# Fitting a minibinder to a DUF1805 protein

The surface covered here is a stretch of largely hydrophobic strands, bordered by loops and a helix that carry charged side chains. It belongs to a DUF1805 domain-containing protein from unclassified Elusimicrobiota. A 94-residue minibinder lies across it, chiefly using its own helices 1 and 4.

Target sequence: MRFEEIKVKNGKAWALEVGLKNGSLVMAYAKNGYVMCGYLNMATAEKLGDCAAVVRGVKNAEDLLKGRVVEVSAAASRRGIRPGMSGRAALSKMV

Starting binder: MSKEEIEKIMKKMIKLLKDIIEALLSGEATPEYKDKTLKEIIEKAKKLGNKEVYDLAEALLEIDKKNNDPEEILQFAGILLGKAIYFVMERLKQ

The two are predicted to dock like this:
């Protein structure tokens, strides 16, 4: 398990990596939202009203930040977060 | 609460959340194991003294009682960890 501060435009986030038997849970959390690997359940994020985005195919925090967002919650969309955006760019809109 | 005490609580919560996540992914989490583990996470969250962390821990317990969806539990556990880390790190910067 690892966590570390990351710098994004106009703020910061915290990256979390939890090693699992068959992969990793990778998440980056900012003040107002989070980017998560393929374990993200978007229906749950919508139920909570969360600003959430998912990046798939990640093994670590670097992959999450450089990877492409493939799906966003409604709250994330209202903040200007769009599919195709990097995980880092999405986090910068969650600070 | 001291920085050392906060870190100890956070490390324990992370371990418990990691353990329950792995058990859910393997299909080995019994209802009794989930209930016991989530209640311990709630106790740690209360000691941190952050309302958002506590409310998320309570929500996780309610979801486990009503819905046995491993992906939903996994997401709440990740959110809980993220908020706990954010809260602790903000306090350590003081």
């Amino acid at each position: 398990m690892r966590f570390e501060e990351i710098k994004v435009k106009n703020g910061k986030a915290w990256a979390l990596e939890v090693g699992l038997k068959n992969g990793s849970l990778v998440m980056a959390y900012a003040k107002n939202g989070y980017v998560m690997c393929g374990y993200l359940n978007m229906a749950t994020a919508e139920k909570l009203g969360d600003c959430a985005a998912v990046v798939r195919g990640v093994k670590n925090a670097e992959d999450l930040l450089k990877g492409r967002v493939v799906e966003v919650s409604a709250a994330a969309s209202r903040r200007g977060i769009r599919p195709g955006m990097s995980g880092r760019a999405a986090l910068s809109k969650m600070v | 609460m001291s920085k050392e005490e906060i870190e100890k609580i956070m490390k324990k919560m992370i371990k418990l959340l990691k353990d329950i996540i792995e058990a859910l992914l393997s299909g080995e989490a019994t209802p009794e194991y989930k209930d016991k583990t989530l209640k311990e996470i709630i106790e740690k969250a209360k000691k941190l003294g952050n309302k958002e962390v506590y409310d998320l821990a309570e929500a996780l317990l309610e979801i486990d009682k009503k819905n046995n969806d491993p992906e939903e539990i996994l997401q709440f556990a990740g959110i809980l960890l993220g908020k706990a880390i954010y809260f602790v790190m903000e306090r350590l910067k003081q």

Nothing here is measured: all structures and binding effects are computational predictions. Each round makes substitutions in the template, the best binder so far, and is judged against it.

## The target's strands and loops

### Round 1

Problem: Binder L81, in helix 4, packs against target L16. What does L81Q do?

Solution: Predicted binding is weaker, and the template stays. No reliable pose emerges, probably because a polar amide suits this hydrophobic strand surface poorly.

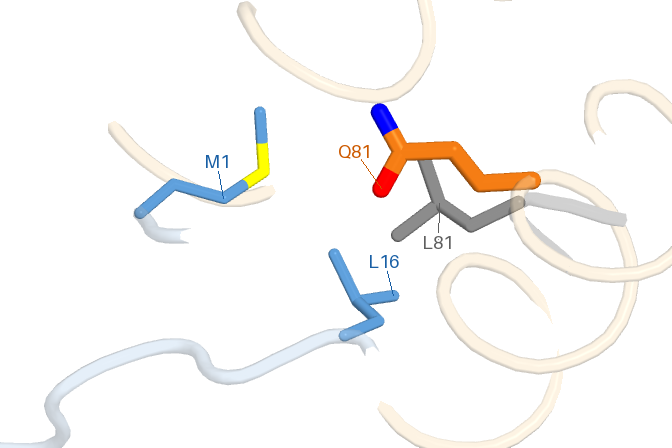
L81Q near target M1 and L16, with the old side chain gray, the new one orange and target residues blue. Here and below, any dashes link polar atoms that lie close in one sampled model; the discussion ignores those that don't recur across predictions.

### Round 2

Problem: Binder E22, in helix 1, touches target L20, while I85, in helix 4, touches target F3 and L16. How does E22D+I85A fare?

Solution: The pair is expected to enhance affinity and becomes the template. D22 keeps target L20, adds K21 and hydrogen-bonds to its backbone; A85 touches only F3. Binder E28 gains a salt bridge to target K21, Y86 reaches target Y29, and E90 hydrogen-bonds to target W14. Smaller side chains may allow closer seating, though this round cannot divide the credit.

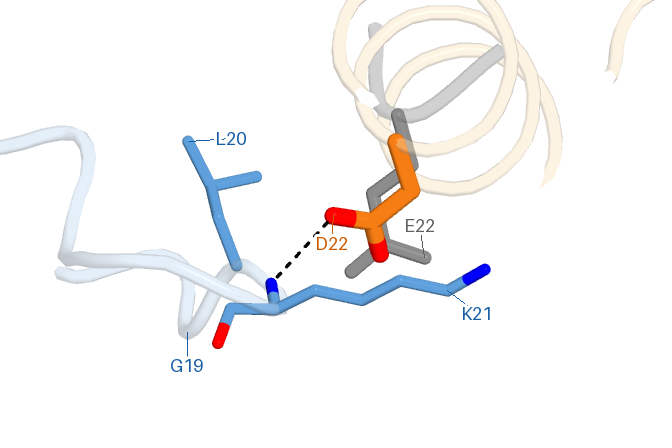
E22D beside target G19, L20 and K21.

### Round 3

Problem: Binder S26, in helix 1, only grazes target K21. What follows from S26Q?

Solution: Predicted binding is essentially unchanged, so the template stands. Q26 rests against the target lysine, but this neutral contact apparently adds little.

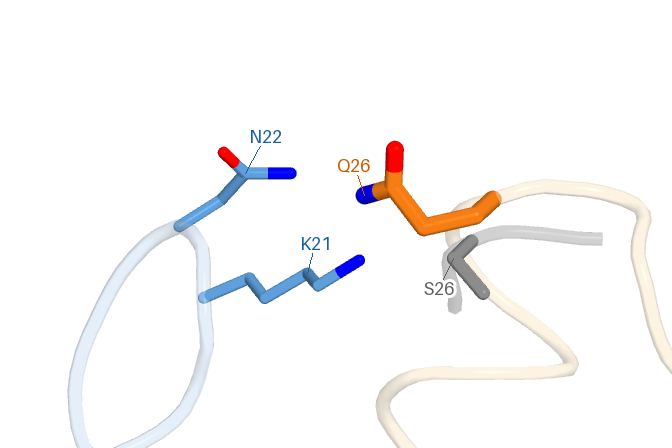
S26Q with target K21 and N22.

### Round 4

Problem: Binder S26 is at the fringe, while Y86, in helix 4, lies against target W14, Y29, A30 and K31. What about S26K+Y86D?

Solution: This is a far poorer predicted binder, with no trustworthy pose, and is dropped. Losing the aromatic ring or placing lysine near target K21 could each contribute.

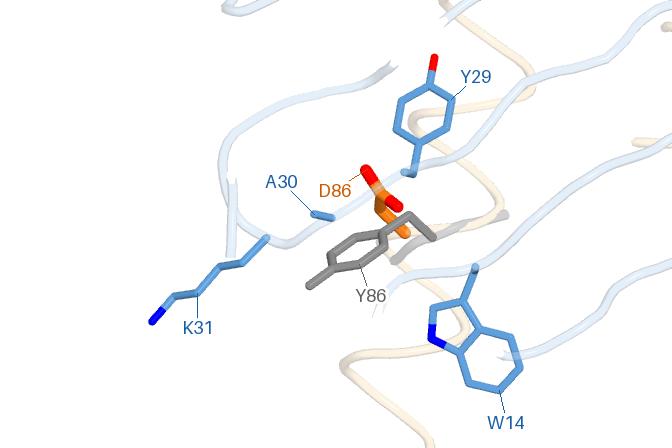
Y86D, overlaid on the earlier pose, with target W14, Y29, A30 and K31.

## The target's helix and the interface margins

### Round 5

Problem: Binder loop residue E28 pairs with target K21. Q75, in helix 4, hydrogen-bonds to the backbone of target Y39 and N41 and touches L40, N41 and T44. How does E28A+Q75H compare?

Solution: The modelled interaction gets weaker, and neither substitution is kept. A28 loses the salt bridge. H75 keeps the target N41 bond, loses the Y39 bond and turns toward Y34, M36 and A45, hydrogen-bonding to Y34. These new contacts seemingly fail to cover the losses.

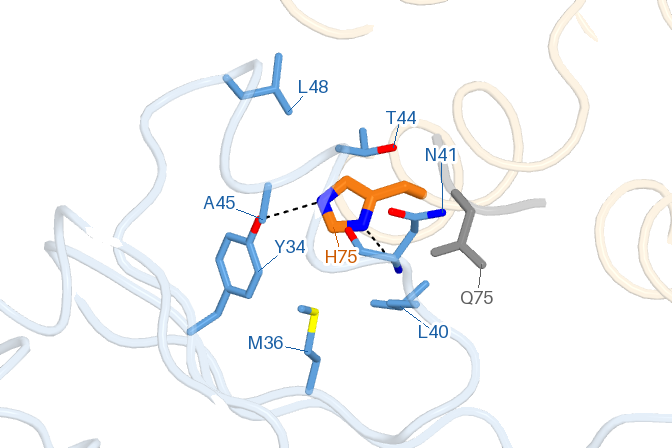
Q75H among target Y34, M36, L40, N41, T44 and A45.

### Round 6

Problem: Binder S26 brushes target K21, and I63, in helix 3, has no lasting target contact. What does S26K+I63T do?

Solution: It is computed to be unfavorable and is set aside. K26 makes no stable contact, and T63 just grazes target K47. Repulsion between lysines or poorer packing within the binder might be responsible.

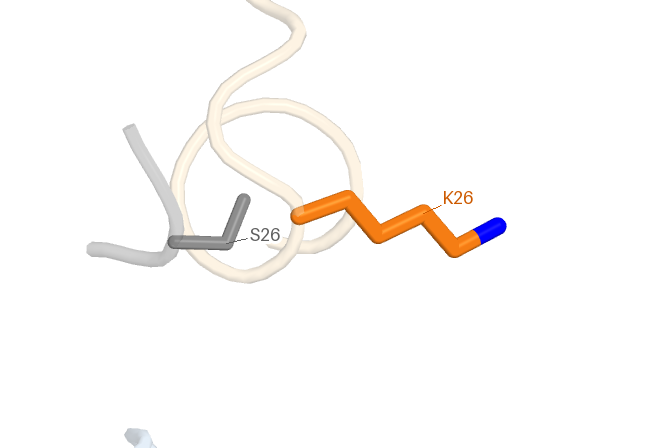
S26K, with the old binder overlaid on the new pose and no target residue close enough to draw.

### Round 7

Problem: Binder I73, in helix 4, makes no persistent contact with the target. Does I73L matter?

Solution: Predicted binding is stronger, and L73 joins the template. It has no steady target contact either, so contacts do not explain the gain. Leucine's greater preference for helices is one possibility.

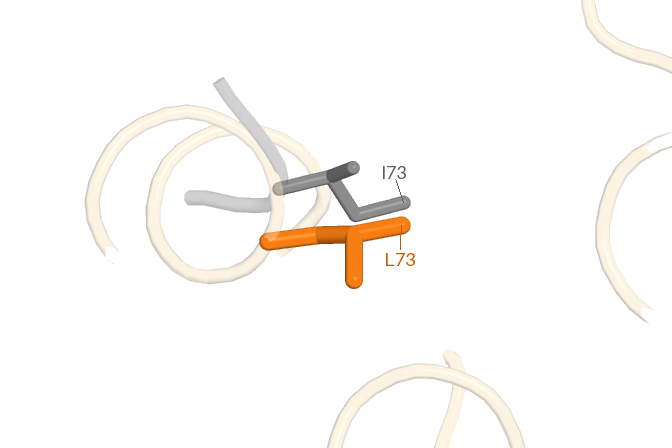
I73L, with no target residue close enough to draw.

### Round 8

Problem: Binder K18, in helix 1, packs against target V18, and Q75 bonds to the backbone of target Y39 and N41. What happens with K18R+Q75E?

Solution: The pair is expected to reduce affinity greatly and is discarded. R18 keeps target V18 and bonds to the G19 backbone. E75 hydrogen-bonds to target N41 and T44 but loses Y39 and L40. Glutamate lacks glutamine's hydrogen-bond donor and is costly to bury, a plausible cause that this pair cannot isolate.

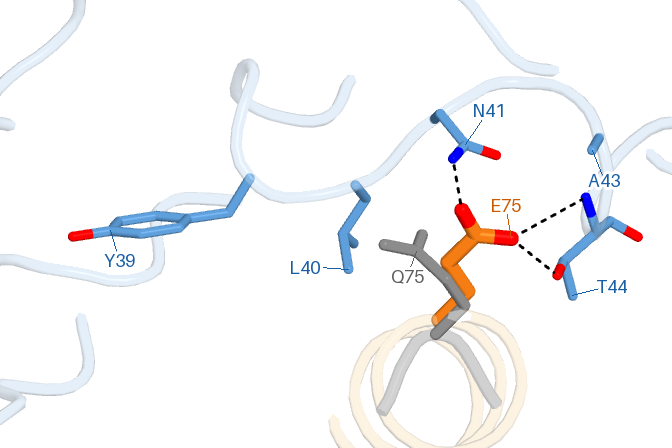
Q75E beside target Y39, L40, N41 and T44.

### Round 9

Problem: In binder helix 4, E72 forms a salt bridge with target K47, while K93 forms one with target E5 and touches W14. What comes of E72D+K93Y?

Solution: The modelled interaction gets much weaker, leaving the template in place. D72 only skims target N41 and T44, and Y93 hardly reaches target K12. Both salt bridges vanish, which likely matters, as does binder Q75's bond to target Y39.

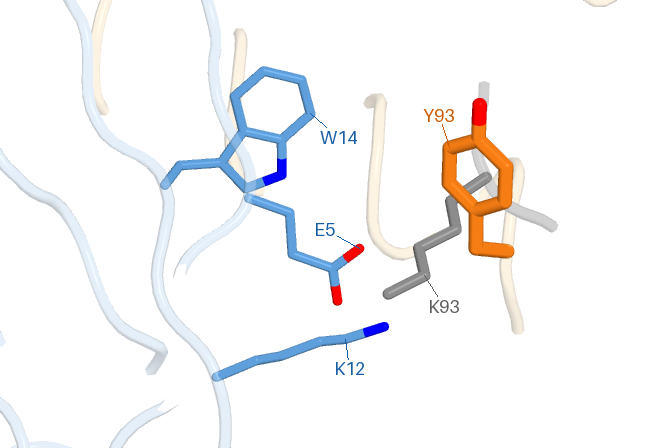
K93Y near target E5, K12 and W14.

### Round 10

Problem: Binder E72 pairs with K47 on the target's helix. What does E72D do alone?

Solution: Predicted binding is far weaker, with no dependable pose, so E72 stays. Aspartate has the same charge but is one carbon shorter, suggesting that reach matters here.

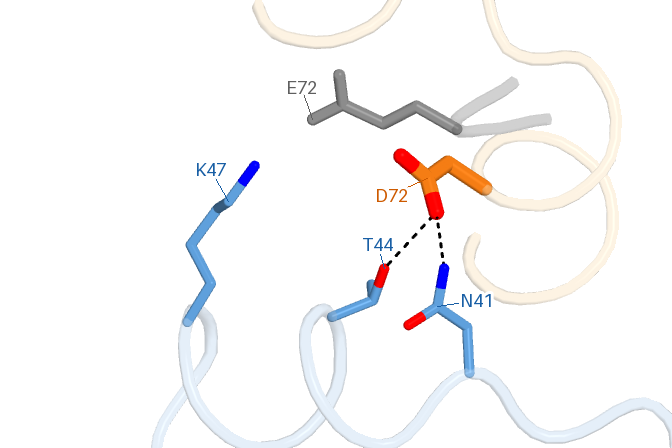
E72D with target N41, T44 and K47.

### Round 11

Problem: Binder I79, in helix 4, packs against target T44 and L48, and its backbone hydrogen-bonds to target Y29. How does I79L fare?

Solution: It is computed to be strongly unfavorable and is not kept. L79 packs against target Y29 and Y34 instead, losing the helix contacts and the hydrogen bond. Binder L56 also leaves target L48. The two isomers are equally large, so the branching position probably governs the fit.

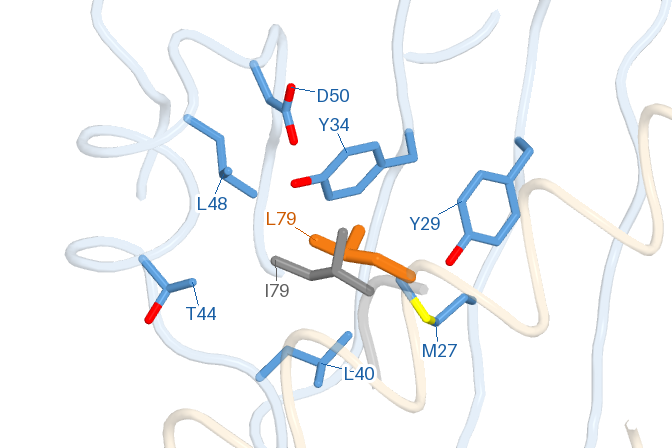
I79L among target Y29, Y34, T44 and L48.

## Binder helix 1

### Round 12

Problem: Binder M10 rests on target F3, and I21 on target L20. What is the effect of M10K+I21V?

Solution: The variant is a much poorer predicted binder and is dropped. No reliable pose is found. One hydrophobic contact residue becomes charged and another shrinks, and either could be at fault.

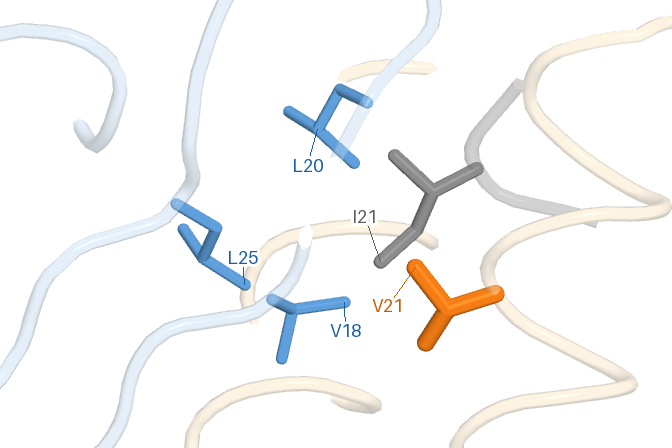
I21V near target V18, L20 and L25.

### Round 13

Problem: Binder S26 still makes only glancing contact with target K21. What does S26E do?

Solution: It is expected to enhance affinity and enters the template. E26 packs against target K21, forms a salt bridge with it and hydrogen-bonds to N22. Since similarly sized glutamine made little difference, the negative charge is the likely advantage.

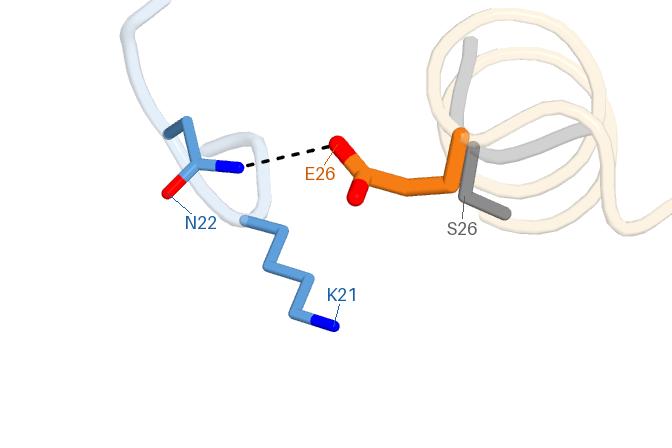
S26E beside target K21 and N22.

## Around binder helix 4

### Round 14

Problem: Binder G82, in helix 4, lightly touches target L16, M27 and Y29. What happens with G82I?

Solution: The modelled interaction gets far weaker, so glycine stays. I82 packs against target M27, Y29 and Y34, but the binder loses its E26 salt bridge, I79's bond to target Y29 and L81's contact with target V18. The added bulk probably props the surfaces apart.

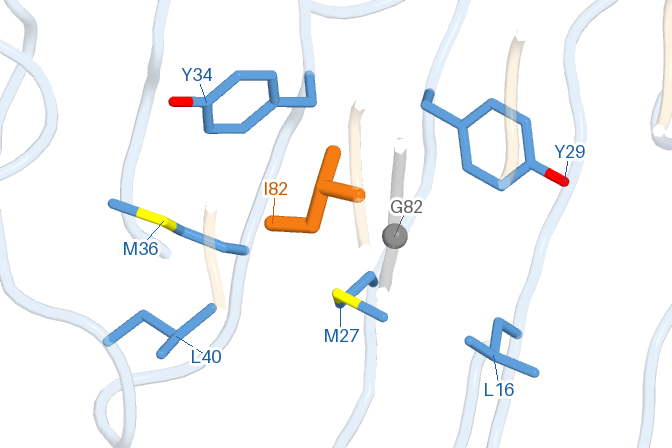
G82I among target L16, M27, Y29 and Y34.

### Round 15

Problem: Binder Y86 packs against target W14, Y29, A30 and K31, and now hydrogen-bonds to the K31 backbone. What does Y86D do by itself?

Solution: Predicted binding is much weaker, without a credible pose, and Y86 is retained. A short, charged side chain presumably cannot replace the ring's broad packing. This substitution could alone account for round 4.

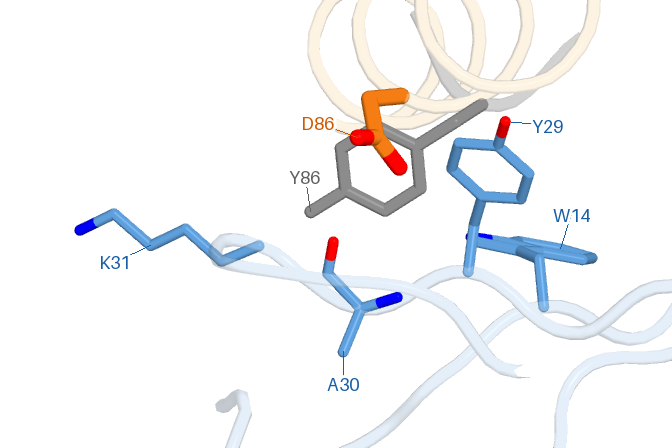
Y86D, overlaid on the earlier pose, near target W14, Y29, A30 and K31.

### Round 16

Problem: One helical turn from binder Y86 and its contacts around target Y29, M89 touches target F3 and W14. How does Y86D+M89Y compare?

Solution: It is computed to be highly unfavorable and is discarded. The pose is again uncertain. A ring at binder position 89 apparently cannot stand in for the one at 86.

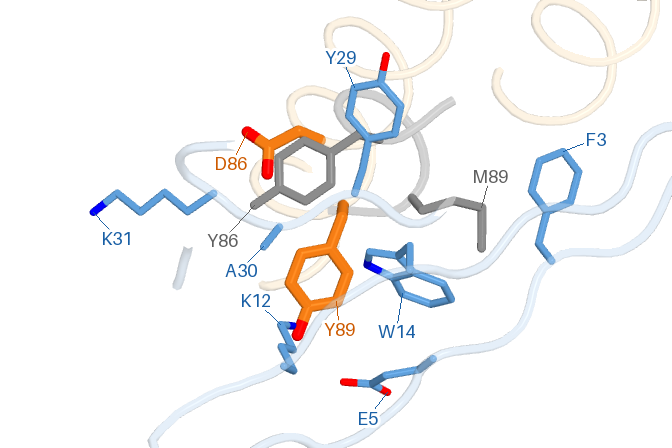
Y86D+M89Y, overlaid on the earlier pose, with target F3, W14, Y29 and K31.

### Round 17

Problem: Binder A85 sits against target F3. What follows from A85I, which restores the starting residue?

Solution: The reversal is expected to reduce affinity sharply, so alanine remains. I85 touches target L16 instead of F3. Binder I14 loses target F3, L81 loses target V18, and Y86 loses its backbone bond to target K31. Crowding is the likely cause, suggesting that I85A contributed in round 2.

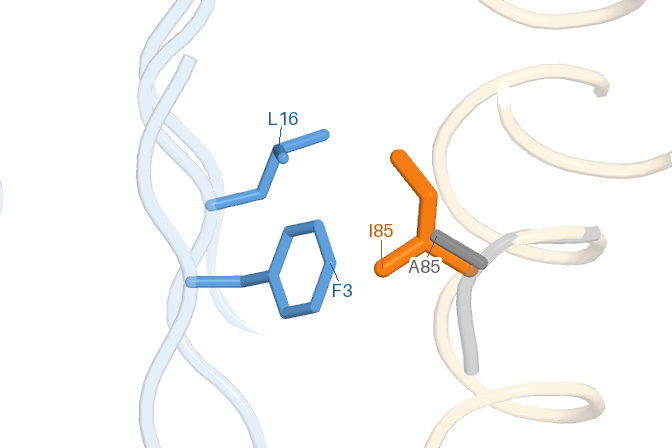
A85I with target F3 and L16.

### Round 18

Problem: Binder N50 lies in a loop, without stable target contact. Does N50A change anything?

Solution: Predicted binding is weaker, and the template holds. A50 makes no lasting contact either, yet binder M10 and I14 leave target F3 and Y86 loses its hydrogen bond, while other contacts form. The effect seems indirect, perhaps through the loop's shape.

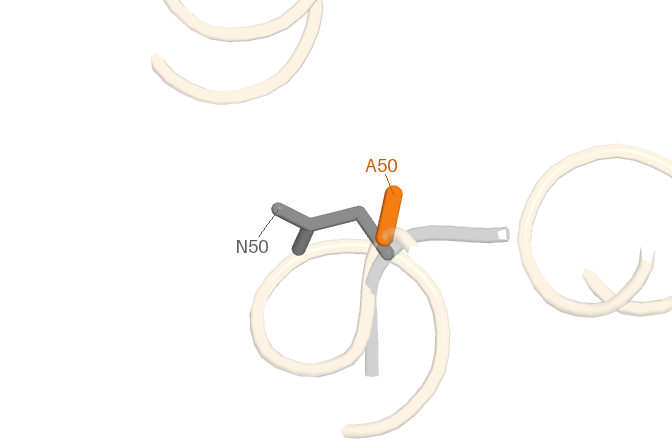
N50A, with no target residue close enough to draw.

### Round 19

Problem: In binder helix 4, F76 packs against target T44 and L48, and M89 against target F3 and W14. What does F76I+M89Y do?

Solution: This is a far poorer predicted binder and is not adopted. I76 keeps only target T44. Y89 keeps both partners, but binder M10 and I14 lose target F3. Reduced reach at 76 or crowding at 89 could explain the result.

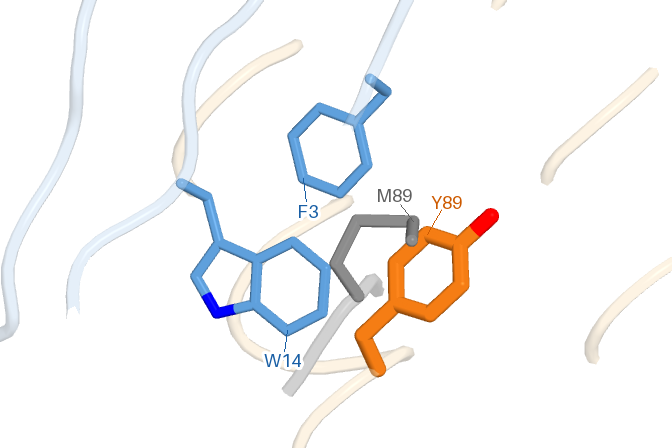
M89Y beside target F3 and W14.

## What this target wants

The best design carries E22D+S26E+I73L+I85A. Its modelled interface is confident, and predicted binding is far stronger than at the start.

Final binder: MSKEEIEKIMKKMIKLLKDIIDALLEGEATPEYKDKTLKEIIEKAKKLGNKEVYDLAEALLEIDKKNNDPEELLQFAGILLGKAAYFVMERLKQ

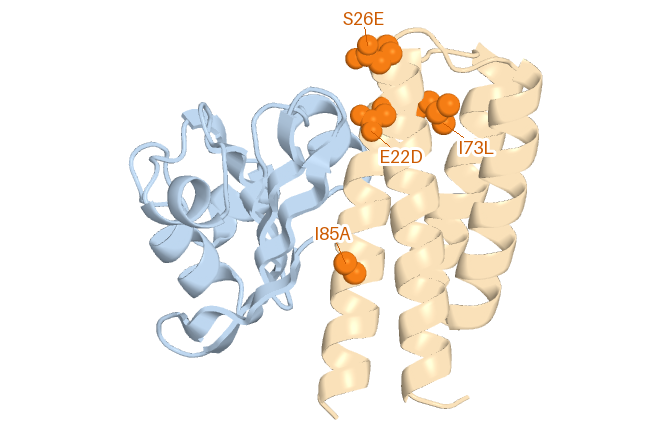
The final complex, with the target pale blue, the binder pale orange and side chains that differ from the start as orange spheres.

The predictions favor a closely seated helix 4. Over the target's strands, that means hydrophobic binder L81, aromatic Y86 and small residues at 82 and 85. Against the target's helix, they favor binder I79's branching and an E72 long enough to reach target K47.

Helix 1 does best with acidic side chains facing target K21: E26, and possibly D22. Binder M10, I21, Q75, F76, M89 and K93 are sensible to keep, though each was changed only alongside another substitution. Away from the target, the predictions prefer binder L73 and N50, for unclear reasons.

They argue against polar replacements at binder positions 81 and 86, isoleucine's bulk at 82 or 85, and assuming that a similar residue will serve at 72 or 79.